# Refining a nanobody against a TfoX N-terminal domain-containing protein

The target is a TfoX N-terminal domain-containing protein from Bacteroidota.

Target sequence: MAYDEDLEKRLDAALNVFQKSISNYLSKKKMFGGLAIMYKGKMTVGIVKNDLMVRVVEGKMKDILKMDSVRPMDFTNRPLKEFIYVSSDGFKTEEELQNWIELGIEHAQNKLKQ

Starting nanobody (numbered sequentially, not by an antibody scheme): EVQLVESGGGLVQPGGSLRLSCAASGFTGNGLPVIHWVRRAPGKGEELVARLNTFRGSTYYADSVKGRFTISADISKNTAYLQMNSLRVEDTAVYYCARGFAFGGIRGGLDGIDHWGQGTLVTVSS

This is the structural model for those sequences.
């Protein structure tokens, strides 16, 4: 196991708060030693070890990166523009976790319309 | 860039109805993740009238409009609506559509709004 199974249970519960037009298109996918939640085939959020990985639309990245619990995902020589990691201090409550998932779903919706 | 354009305002008699629309454009994907309708009456500050989180379907209504106004959205058209029934003279105001972040809905109020429309005038008068 390369990811937090208790966090997975919290994600499973959080997916039930979304209306049917959203939740009908959510699925889980194991990938790269982690877990990702997919919306219509696009990654939204994922679990890597104990952290939440979130896709965030580019226009929101500046404000989101100001948060203490957030750091950019740096892969190879350059940061990925639309990826962040969130430490557990950033999703202590179920409402906070739900809000991160909403940002990831928003990103997926934007990609599907491109 | 994102633009929000309101329409559907006008002159209506007390007890009448109007449906406001808010069309979001200039972006790809969901342009209305959290939608606010805000009004400003002459000589008064801003009042949050209604809010809709389009992911959860949860709503908020100001006490002054509860039971009379209904917020909704058609995400496929990137359009939000405010159905206003049983209108009163005190509903006279410029109505603004506004969009927010997902986090903006946690605290309530006007926090987290990142774009505003230009407004549409609603006049309720004999």
């Amino acid at each position: 196991m390369a990811y937090d199974e208790d966090l997975e249970k919290r994600l499973d519960a959080a997916l039930n708060v979304f209306q049917k037009s959203i939740s009908n298109y959510l699925s889980k996918k194991k990938m790269f030693g982690g877990l990702a939640i997919m919306y219509k085939g696009k990654m939204t959020v994922g679990i890597v070890k104990n952290d939440l990985m979130v896709r965030v639309v580019e226009g929101k990245m500046k404000d989101i990166l100001k948060m203490d619990s957030v750091r950019p995902m740096d892969f190879t020589n350059r940061p990925l523009k639309e990826f962040i990691y969130v430490s557990s201090d950033g999703f202590k409550t179920e409402e906070e976790l739900q809000n991160w998932i909403e940002l990831g779903i928003e990103h997926a919706q934007n990609k599907l319309k491109q | 860039e994102v633009q929000l354009v309101e329409s559907g305002g006008g002159l209506v008699q007390p007890g009448g109805s109007l449906r406001l629309s808010c069309a979001a454009s200039g972006f790809t994907g969901n342009g209305l993740p959290v939608i606010h309708w805000v009004r400003r009456a002459p000589g008064k500050g801003e009042e949050l009238v209604a809010r809709l989180n389009t992911f959860r379907g949860s709503t908020y209504y100001a006490d002054s409009v509860k039971g009379r106004f209904t917020i909704s959205a058609d995400i496929s058209k990137n359009t939000a609506y405010l159905q206003m029934n049983s209108l009163r003279v005190e509903d006279t105001a410029v109505y603004y559509c506004a969009r927010g972040f997902a986090f903006g809905g946690i605290r309530g109020g006007l926090d987290g709004i990142d774009h505003w429309g230009q407004g549409t005038l609603v006049t309720v008068s004999s």

All structures and binding outcomes here are computed predictions, not measurements.

## 1. Arg56 to His

Changing Arg56 to His, in the binder's CDR2, reduces predicted binding, so the starting design remains the best so far, or incumbent. The arginine forms a salt bridge with target Glu102, hydrogen-bonds to target Gln98 and Asn99, and lies against target Phe18. Histidine, shorter and mostly uncharged, probably cannot do the same, and the variant has no reliable modelled placement.

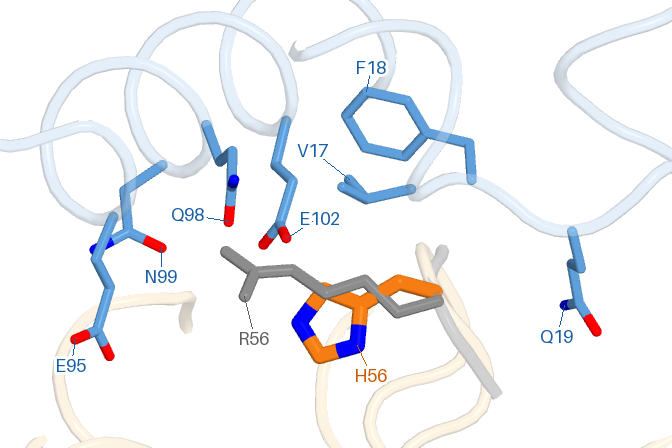
Arg56 (gray) to His (orange), overlaid on the earlier pose, with target residues including Phe18, Gln98 and Glu102 in blue. Only one of the repeated predictions is pictured each time, with dashes for its possible hydrogen bonds; the text follows the consensus of the predictions, so the two can differ.

## 2. Phe55 to Lys

Phe55 to Lys, also in CDR2, greatly reduces predicted binding and is dropped. The ring rests against the target's loop residue Phe18 and helical residues Glu102, Ile105 and Glu106, while its backbone hydrogen-bonds to that of target Gln19. With lysine, the docking is uncertain. Despite the nearby glutamates, a positive charge seems no substitute for a broad nonpolar face.

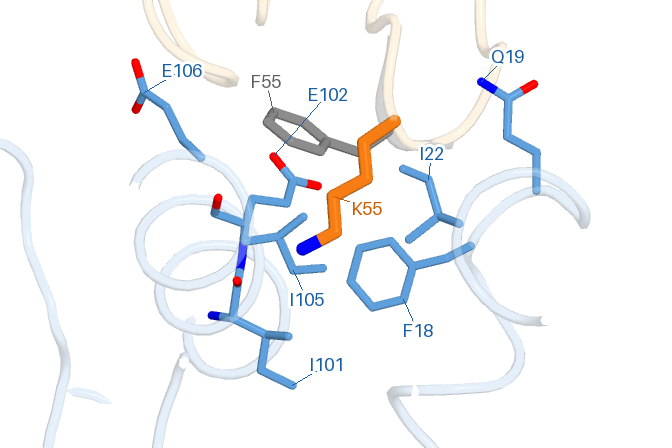
Phe55 to Lys, overlaid on the earlier pose, near target Phe18, Glu102 and Ile105.

## 3. Asn30 to Leu, Gly57 to Tyr, Phe101 to Tyr

With Asn30 to Leu in CDR1, Gly57 to Tyr in CDR2 and Phe101 to Tyr in CDR3, predicted binding is essentially unchanged, and the incumbent stays. Leu30 trades hydrogen bonds to target Gln109 and Asn110 for packing against target Ile22 and Gln109. Tyr57 gains a hydrogen bond to target Gln19, and the ring at binder position 101 moves from target Lys60 to Glu106. The binder shifts, and its Thr28 loses a hydrogen bond to target Asn110. Gains and losses may simply cancel.

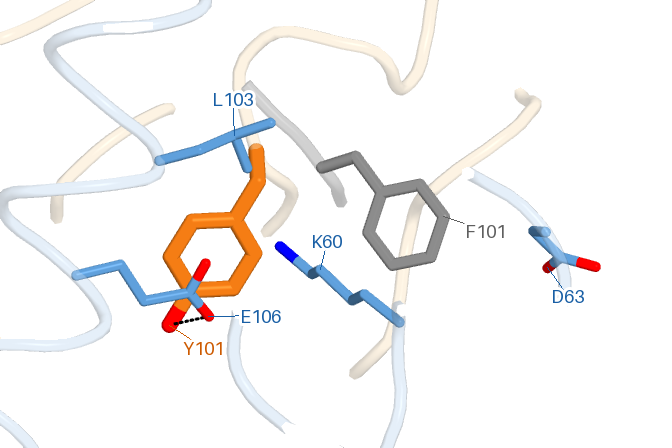
Phe101 to Tyr, near target Lys60, Leu103 and Glu106.

## 4. Arg56 to Tyr

Arg56 to Tyr reduces predicted binding and is not kept. No dependable complex emerges. Tyrosine can pack and hydrogen-bond, but it cannot form a salt bridge with target Glu102, which suggests that the charge matters.

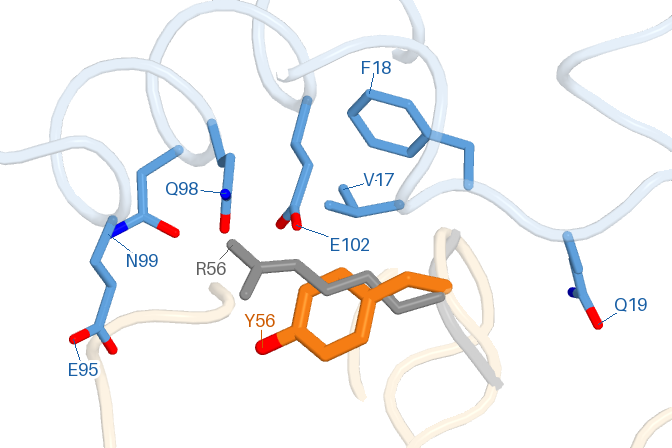
Arg56 to Tyr, overlaid on the earlier pose, near target Phe18, Gln98 and Glu102.

## 5. Arg56 to Ile

With Arg56 to Ile, predicted binding is reduced, and the starting design stays. The placement is again uncertain. Isoleucine offers only nonpolar surface, apparently too little where the target presents Gln98, Asn99 and Glu102.

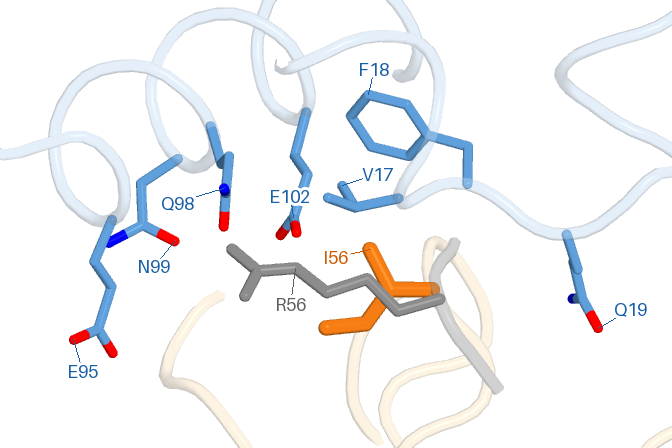
Arg56 to Ile, overlaid on the earlier pose, near target Gln98, Asn99 and Glu102.

## 6. Val34 to Tyr

Val34 to Tyr, in CDR1, improves predicted binding, and this variant becomes the incumbent. Valine makes no consistent contact with the target, whereas tyrosine hydrogen-bonds to target Glu102. The likely benefit is reach: the ring carries a hydroxyl donor out to the carboxylate.

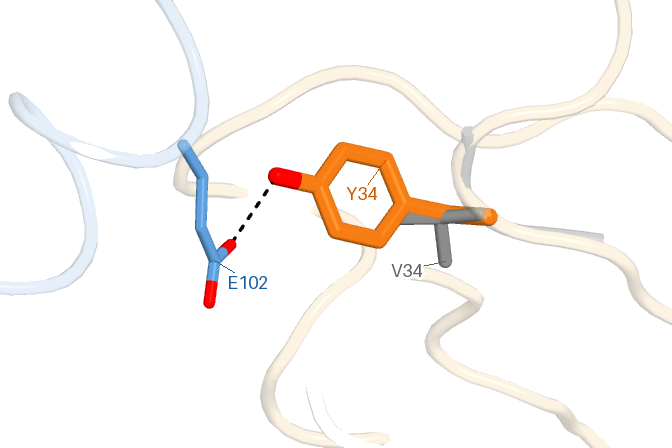
Val34 to Tyr, beside target Glu102.

## 7. Asn53 to Tyr, Phe103 to His, Arg107 to Tyr

Combining Asn53 to Tyr in CDR2 with Phe103 to His and Arg107 to Tyr in CDR3 sharply reduces predicted binding, so none is kept. In the incumbent, Phe103 nestles against target Ile64, Asn99, Trp100 and Leu103, while binder Asn53 and Arg107 only graze target Glu102 and Glu95, respectively. The variant cannot be placed reliably. Lost packing or added bulk could be responsible, but the changes cannot be separated.

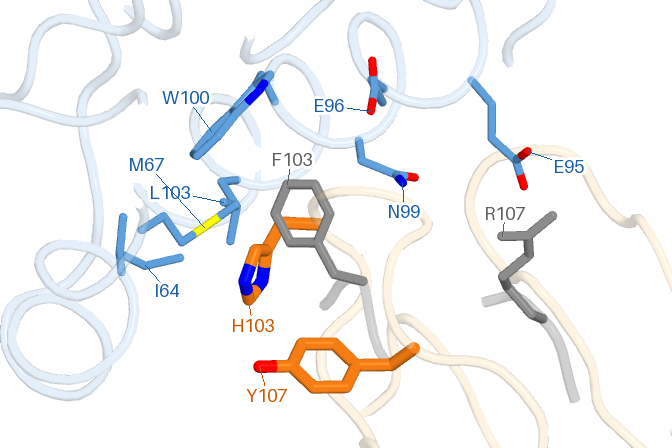
Phe103 to His and Arg107 to Tyr, near target Ile64, Glu95 and Trp100.

## 8. Phe55 to Leu, Phe103 to Leu, Ile106 to Val

Phe55 to Leu, Phe103 to Leu and Ile106 to Val together greatly reduce predicted binding, and the incumbent stands. Each side chain stays nonpolar but shrinks, and the docking becomes uncertain. Binder Ile106, in CDR3, only brushes target Glu95 and Asn99, so the well-packed phenylalanines are likelier suspects, though neither is isolated here.

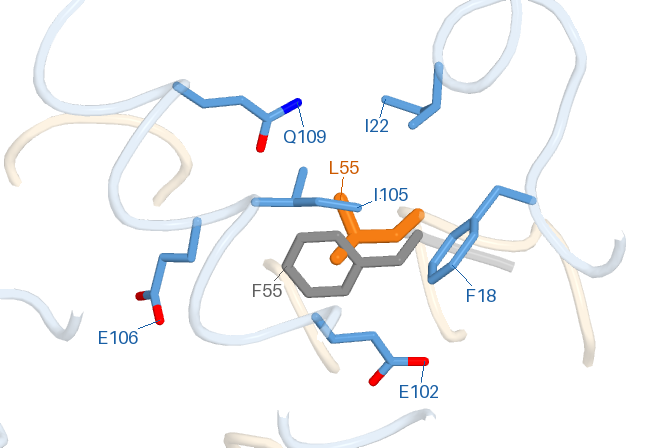
Phe55 to Leu, near target Phe18, Ile22 and Ile105.

## 9. Phe101 to Ile, Phe103 to Thr, Ile106 to Arg

The CDR3 changes Phe101 to Ile, Phe103 to Thr and Ile106 to Arg improve predicted binding, and all join Tyr34 in the incumbent. Ile101 retains packing against target Lys60, Thr103 only skims target Ile64, Met67 and Leu103, and Arg106 just reaches that methionine.

The gain may instead come from a shift of the binder, in which its Arg56 adds a salt bridge to target Glu95 and its Ala102 backbone hydrogen-bonds to target Lys60. No single change can be credited, but Phe103, for all its contacts, is dispensable in this combination.

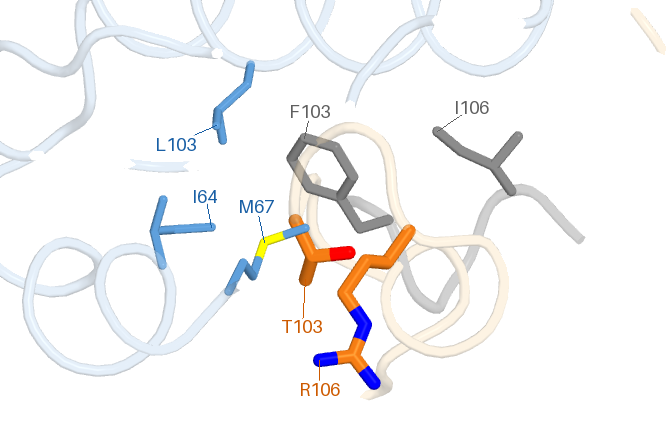
Phe103 to Thr and Ile106 to Arg, with the old binder overlaid on the new pose, near target Ile64, Met67 and Leu103.

## 10. Arg56 to Tyr, Ala102 to Glu, Gly104 to Ala

When Arg56 to Tyr accompanies Ala102 to Glu and Gly104 to Ala in CDR3, predicted binding is greatly reduced. The variant has no trustworthy placement and is discarded. It removes the arginine that pairs with target Glu95 and Glu102, puts a charge where alanine meets target Leu103, and enlarges a glycine lying close to target Asn99 and Trp100. Any of these could contribute.

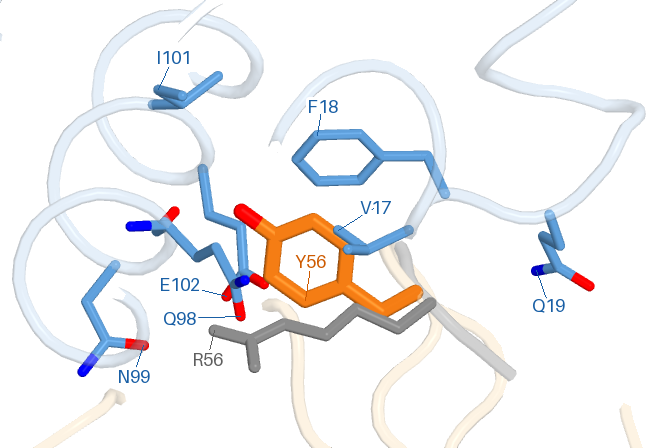
Arg56 to Tyr, overlaid on the earlier pose, near target Val17, Phe18 and Glu102.

## 11. Asn53 to Val

Asn53 to Val reduces predicted binding, so asparagine stays. Its hydrogen bond to target Glu102 gives way to a marginal contact, and binder Asn30 loses its packing against target Gln109. Valine's side chain has no donor for a carboxylate, which plausibly explains the result.

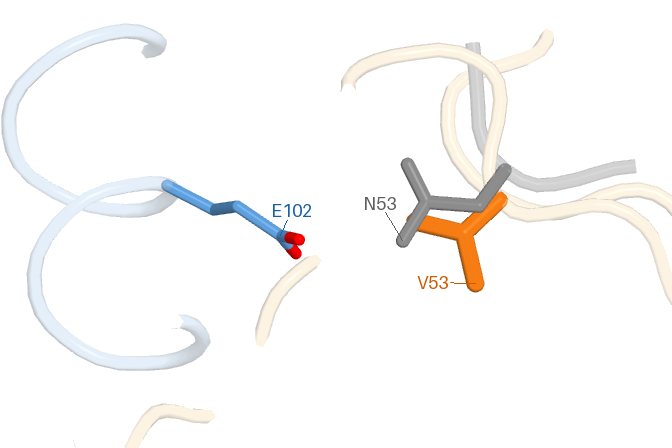
Asn53 to Val, beside target Glu102.

## 12. Phe55 to Asn

With Phe55 to Asn, predicted binding is sharply reduced, and the incumbent is retained. The complex is too uncertain to read, but a small polar amide is unlikely to replace the ring's packing against target Phe18, Glu102 and Ile105.

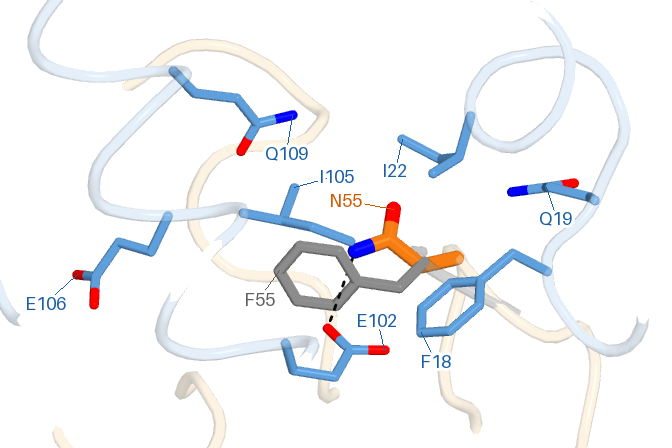
Phe55 to Asn, near target Phe18, Glu102 and Ile105.

## 13. Arg56 to Asn

Changing Arg56 to Asn greatly reduces predicted binding. The variant lacks a reliable docking and is set aside. Asparagine can hydrogen-bond, but it has no charge to pair with target Glu95 and Glu102, and is probably too short to lie along target Val17, Phe18 and Gln98.

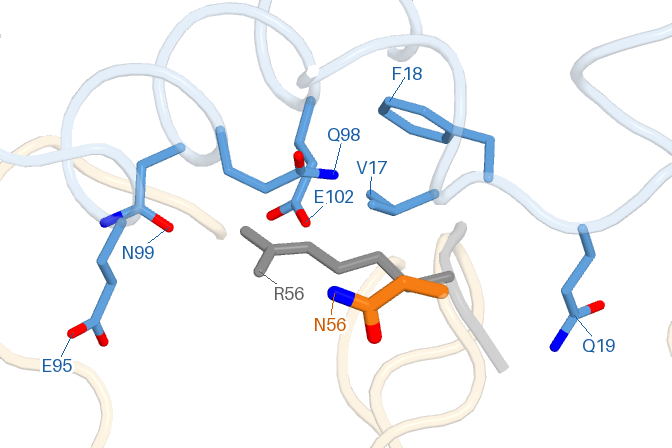
Arg56 to Asn, near target Glu95, Gln98 and Glu102.

## 14. Ala102 to Pro

Ala102 to Pro, in CDR3, improves predicted binding and enters the incumbent. Locally, contact is lost: alanine hydrogen-bonds through its backbone to target Lys60 and leans on target Leu103, whereas proline only grazes target Asn99 and Leu103. Binder Thr54 also loses its hydrogen bond to target Gln19.

In exchange, binder Arg99 gains a salt bridge with target Glu106, and binder Ile101 settles against target Glu102 and Leu103. Proline restricts the backbone, so it may help by positioning its neighbours.

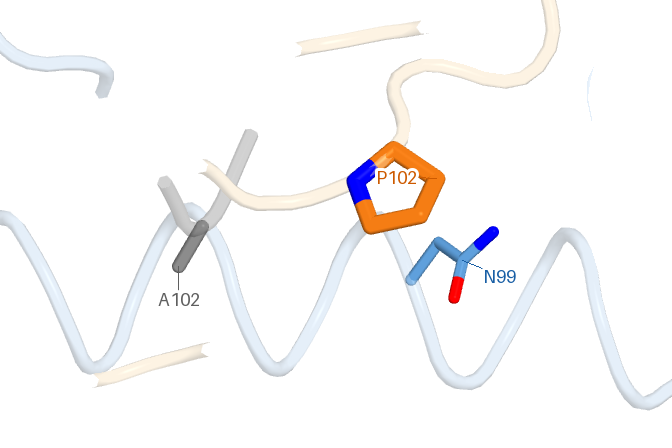
Ala102 to Pro, with the old binder overlaid on the new pose, beside target Asn99.

## 15. Phe55 to Ile

Phe55 to Ile leaves predicted binding greatly reduced and is not adopted. Isoleucine contacts the target helix at Glu102, Ile105 and Glu106 but loses target Phe18 and Ile22, and the backbone hydrogen bond with target Gln19 passes to binder Arg56. Binder Thr28, Asn30 and Arg56 lose packing too. Nonpolar character alone seems insufficient without the ring's shape and span.

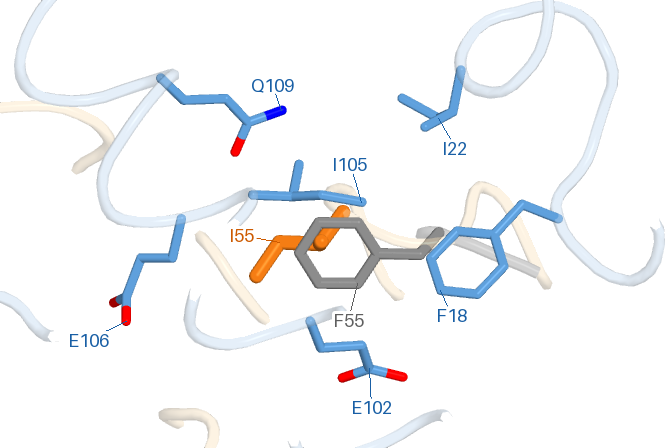
Phe55 to Ile, near target Phe18, Ile22 and Ile105.

## 16. Tyr34 to Pro

With Tyr34 to Pro, predicted binding is sharply reduced, so tyrosine stays. The hydrogen bond and packing with target Glu102 dwindle to a light touch, the binder shifts, and its Thr28 no longer rests on target Asn110. This fits the earlier benefit of tyrosine, although proline may also distort the backbone.

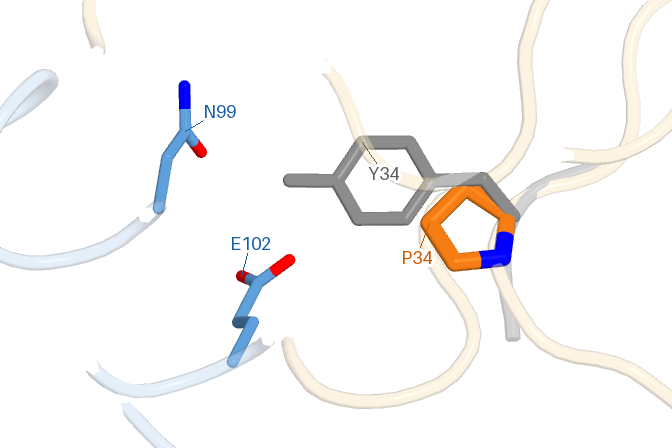
Tyr34 to Pro, near target Asn99 and Glu102.

## 17. Asp114 to Tyr

Asp114 to Tyr, in CDR3, greatly reduces predicted binding and is dropped. The aspartate forms a salt bridge with target Lys60 while sitting near the like-charged target Glu106. Losing the attraction may outweigh relieving the repulsion, or the ring may disturb the loop. The variant's placement is too uncertain to tell.

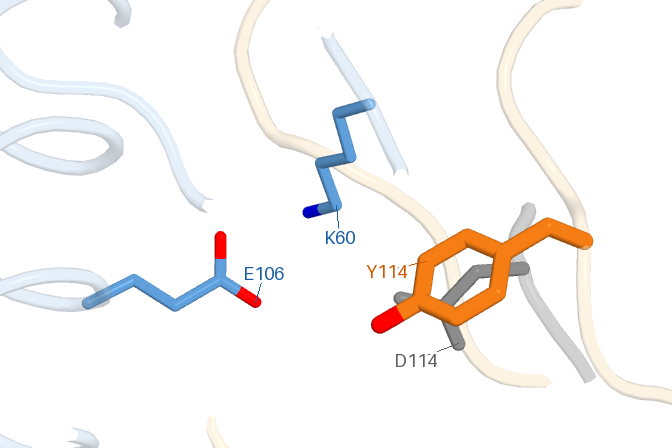
Asp114 to Tyr, overlaid on the earlier pose, near target Lys60 and Glu106.

## 18. Thr28 to Ser, Phe55 to Trp, Arg56 to Tyr

Thr28 to Ser in CDR1, together with Phe55 to Trp and Arg56 to Tyr, greatly reduces predicted binding, leaving the incumbent in place. The binder docks differently: Tyr56 takes over Phe55's site against target Phe18, Ile22, Glu102 and Ile105, while Trp55 merely brushes target Gln19. Ser28 loses contact with target Asn110, and the arginine's salt bridge is gone. Refilling the aromatic site apparently does not offset these combined losses.

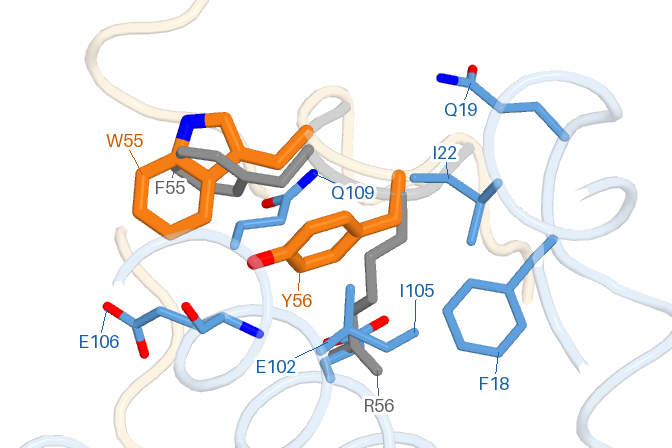
Arg56 to Tyr and Phe55 to Trp, with the old binder overlaid on the new pose, near target Phe18, Gln19 and Ile105.

## 19. Gly31 to Pro

With Gly31 to Pro, in CDR1, predicted binding is improved, and the variant becomes the incumbent. Neither residue touches the target consistently, so contacts do not explain the gain. A stiffer loop is one possibility.

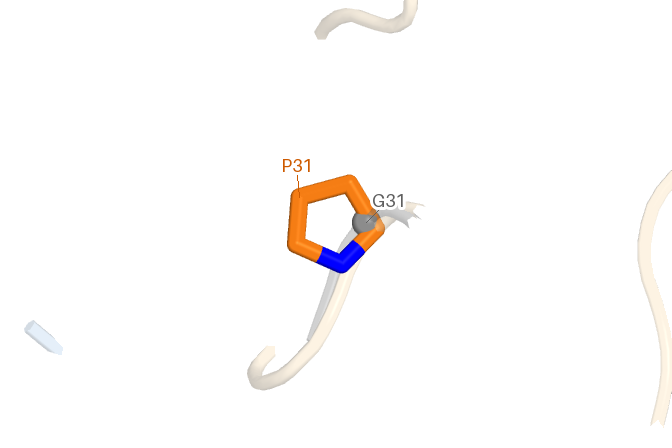
Gly31 to Pro, with no target residue near enough to draw.

## The resulting design and what the target favors

The best design carries Gly31 to Pro, Val34 to Tyr, Phe101 to Ile, Ala102 to Pro, Phe103 to Thr and Ile106 to Arg. Its predicted binding is greatly improved over the start, and its interface is modelled with confidence.

Final sequence: EVQLVESGGGLVQPGGSLRLSCAASGFTGNPLPYIHWVRRAPGKGEELVARLNTFRGSTYYADSVKGRFTISADISKNTAYLQMNSLRVEDTAVYYCARGIPTGGRRGGLDGIDHWGQGTLVTVSS

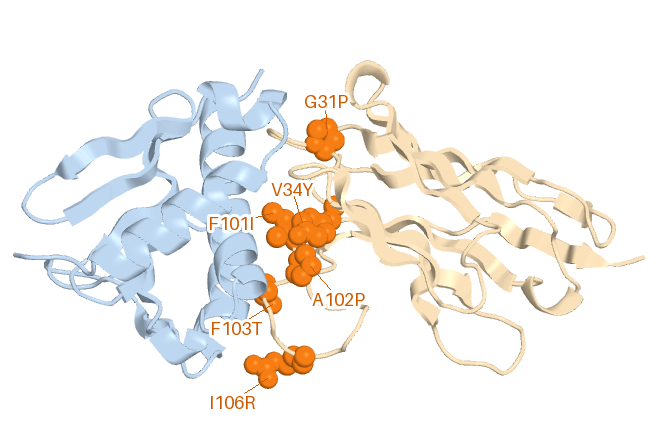
The final complex, with the target pale blue, the binder pale orange and side chains that differ from the start as orange spheres.

The predictions favor an interface built on binder Phe55 and Arg56. The phenyl ring fits against target Phe18, Ile22, Glu102 and Ile105, with its backbone bonded to target Gln19. The long, positive arginine lies along target Val17, Phe18 and Gln98 and pairs with target Glu95 and Glu102. Hydrogen-bond donors for that same Glu102 are also favored, supplied by binder Tyr34 and Asn53.

Around this core, binder Thr28 and Asn30 meet target Asn110 and Gln109, binder Ile101 meets target Leu103 and Glu106, and binder Thr103 meets target Ile64. Neither of those CDR3 positions needs a ring in this combination. Proline is favored at binder positions 31 and 102, perhaps for loop shape.

The predictions argue against smaller or non-aromatic residues at binder position 55, neutral ones at 56, valine at 53 and proline at 34. They also favor keeping binder Asp114 over tyrosine, even though the final model shows it near target Glu106 without its earlier salt bridge.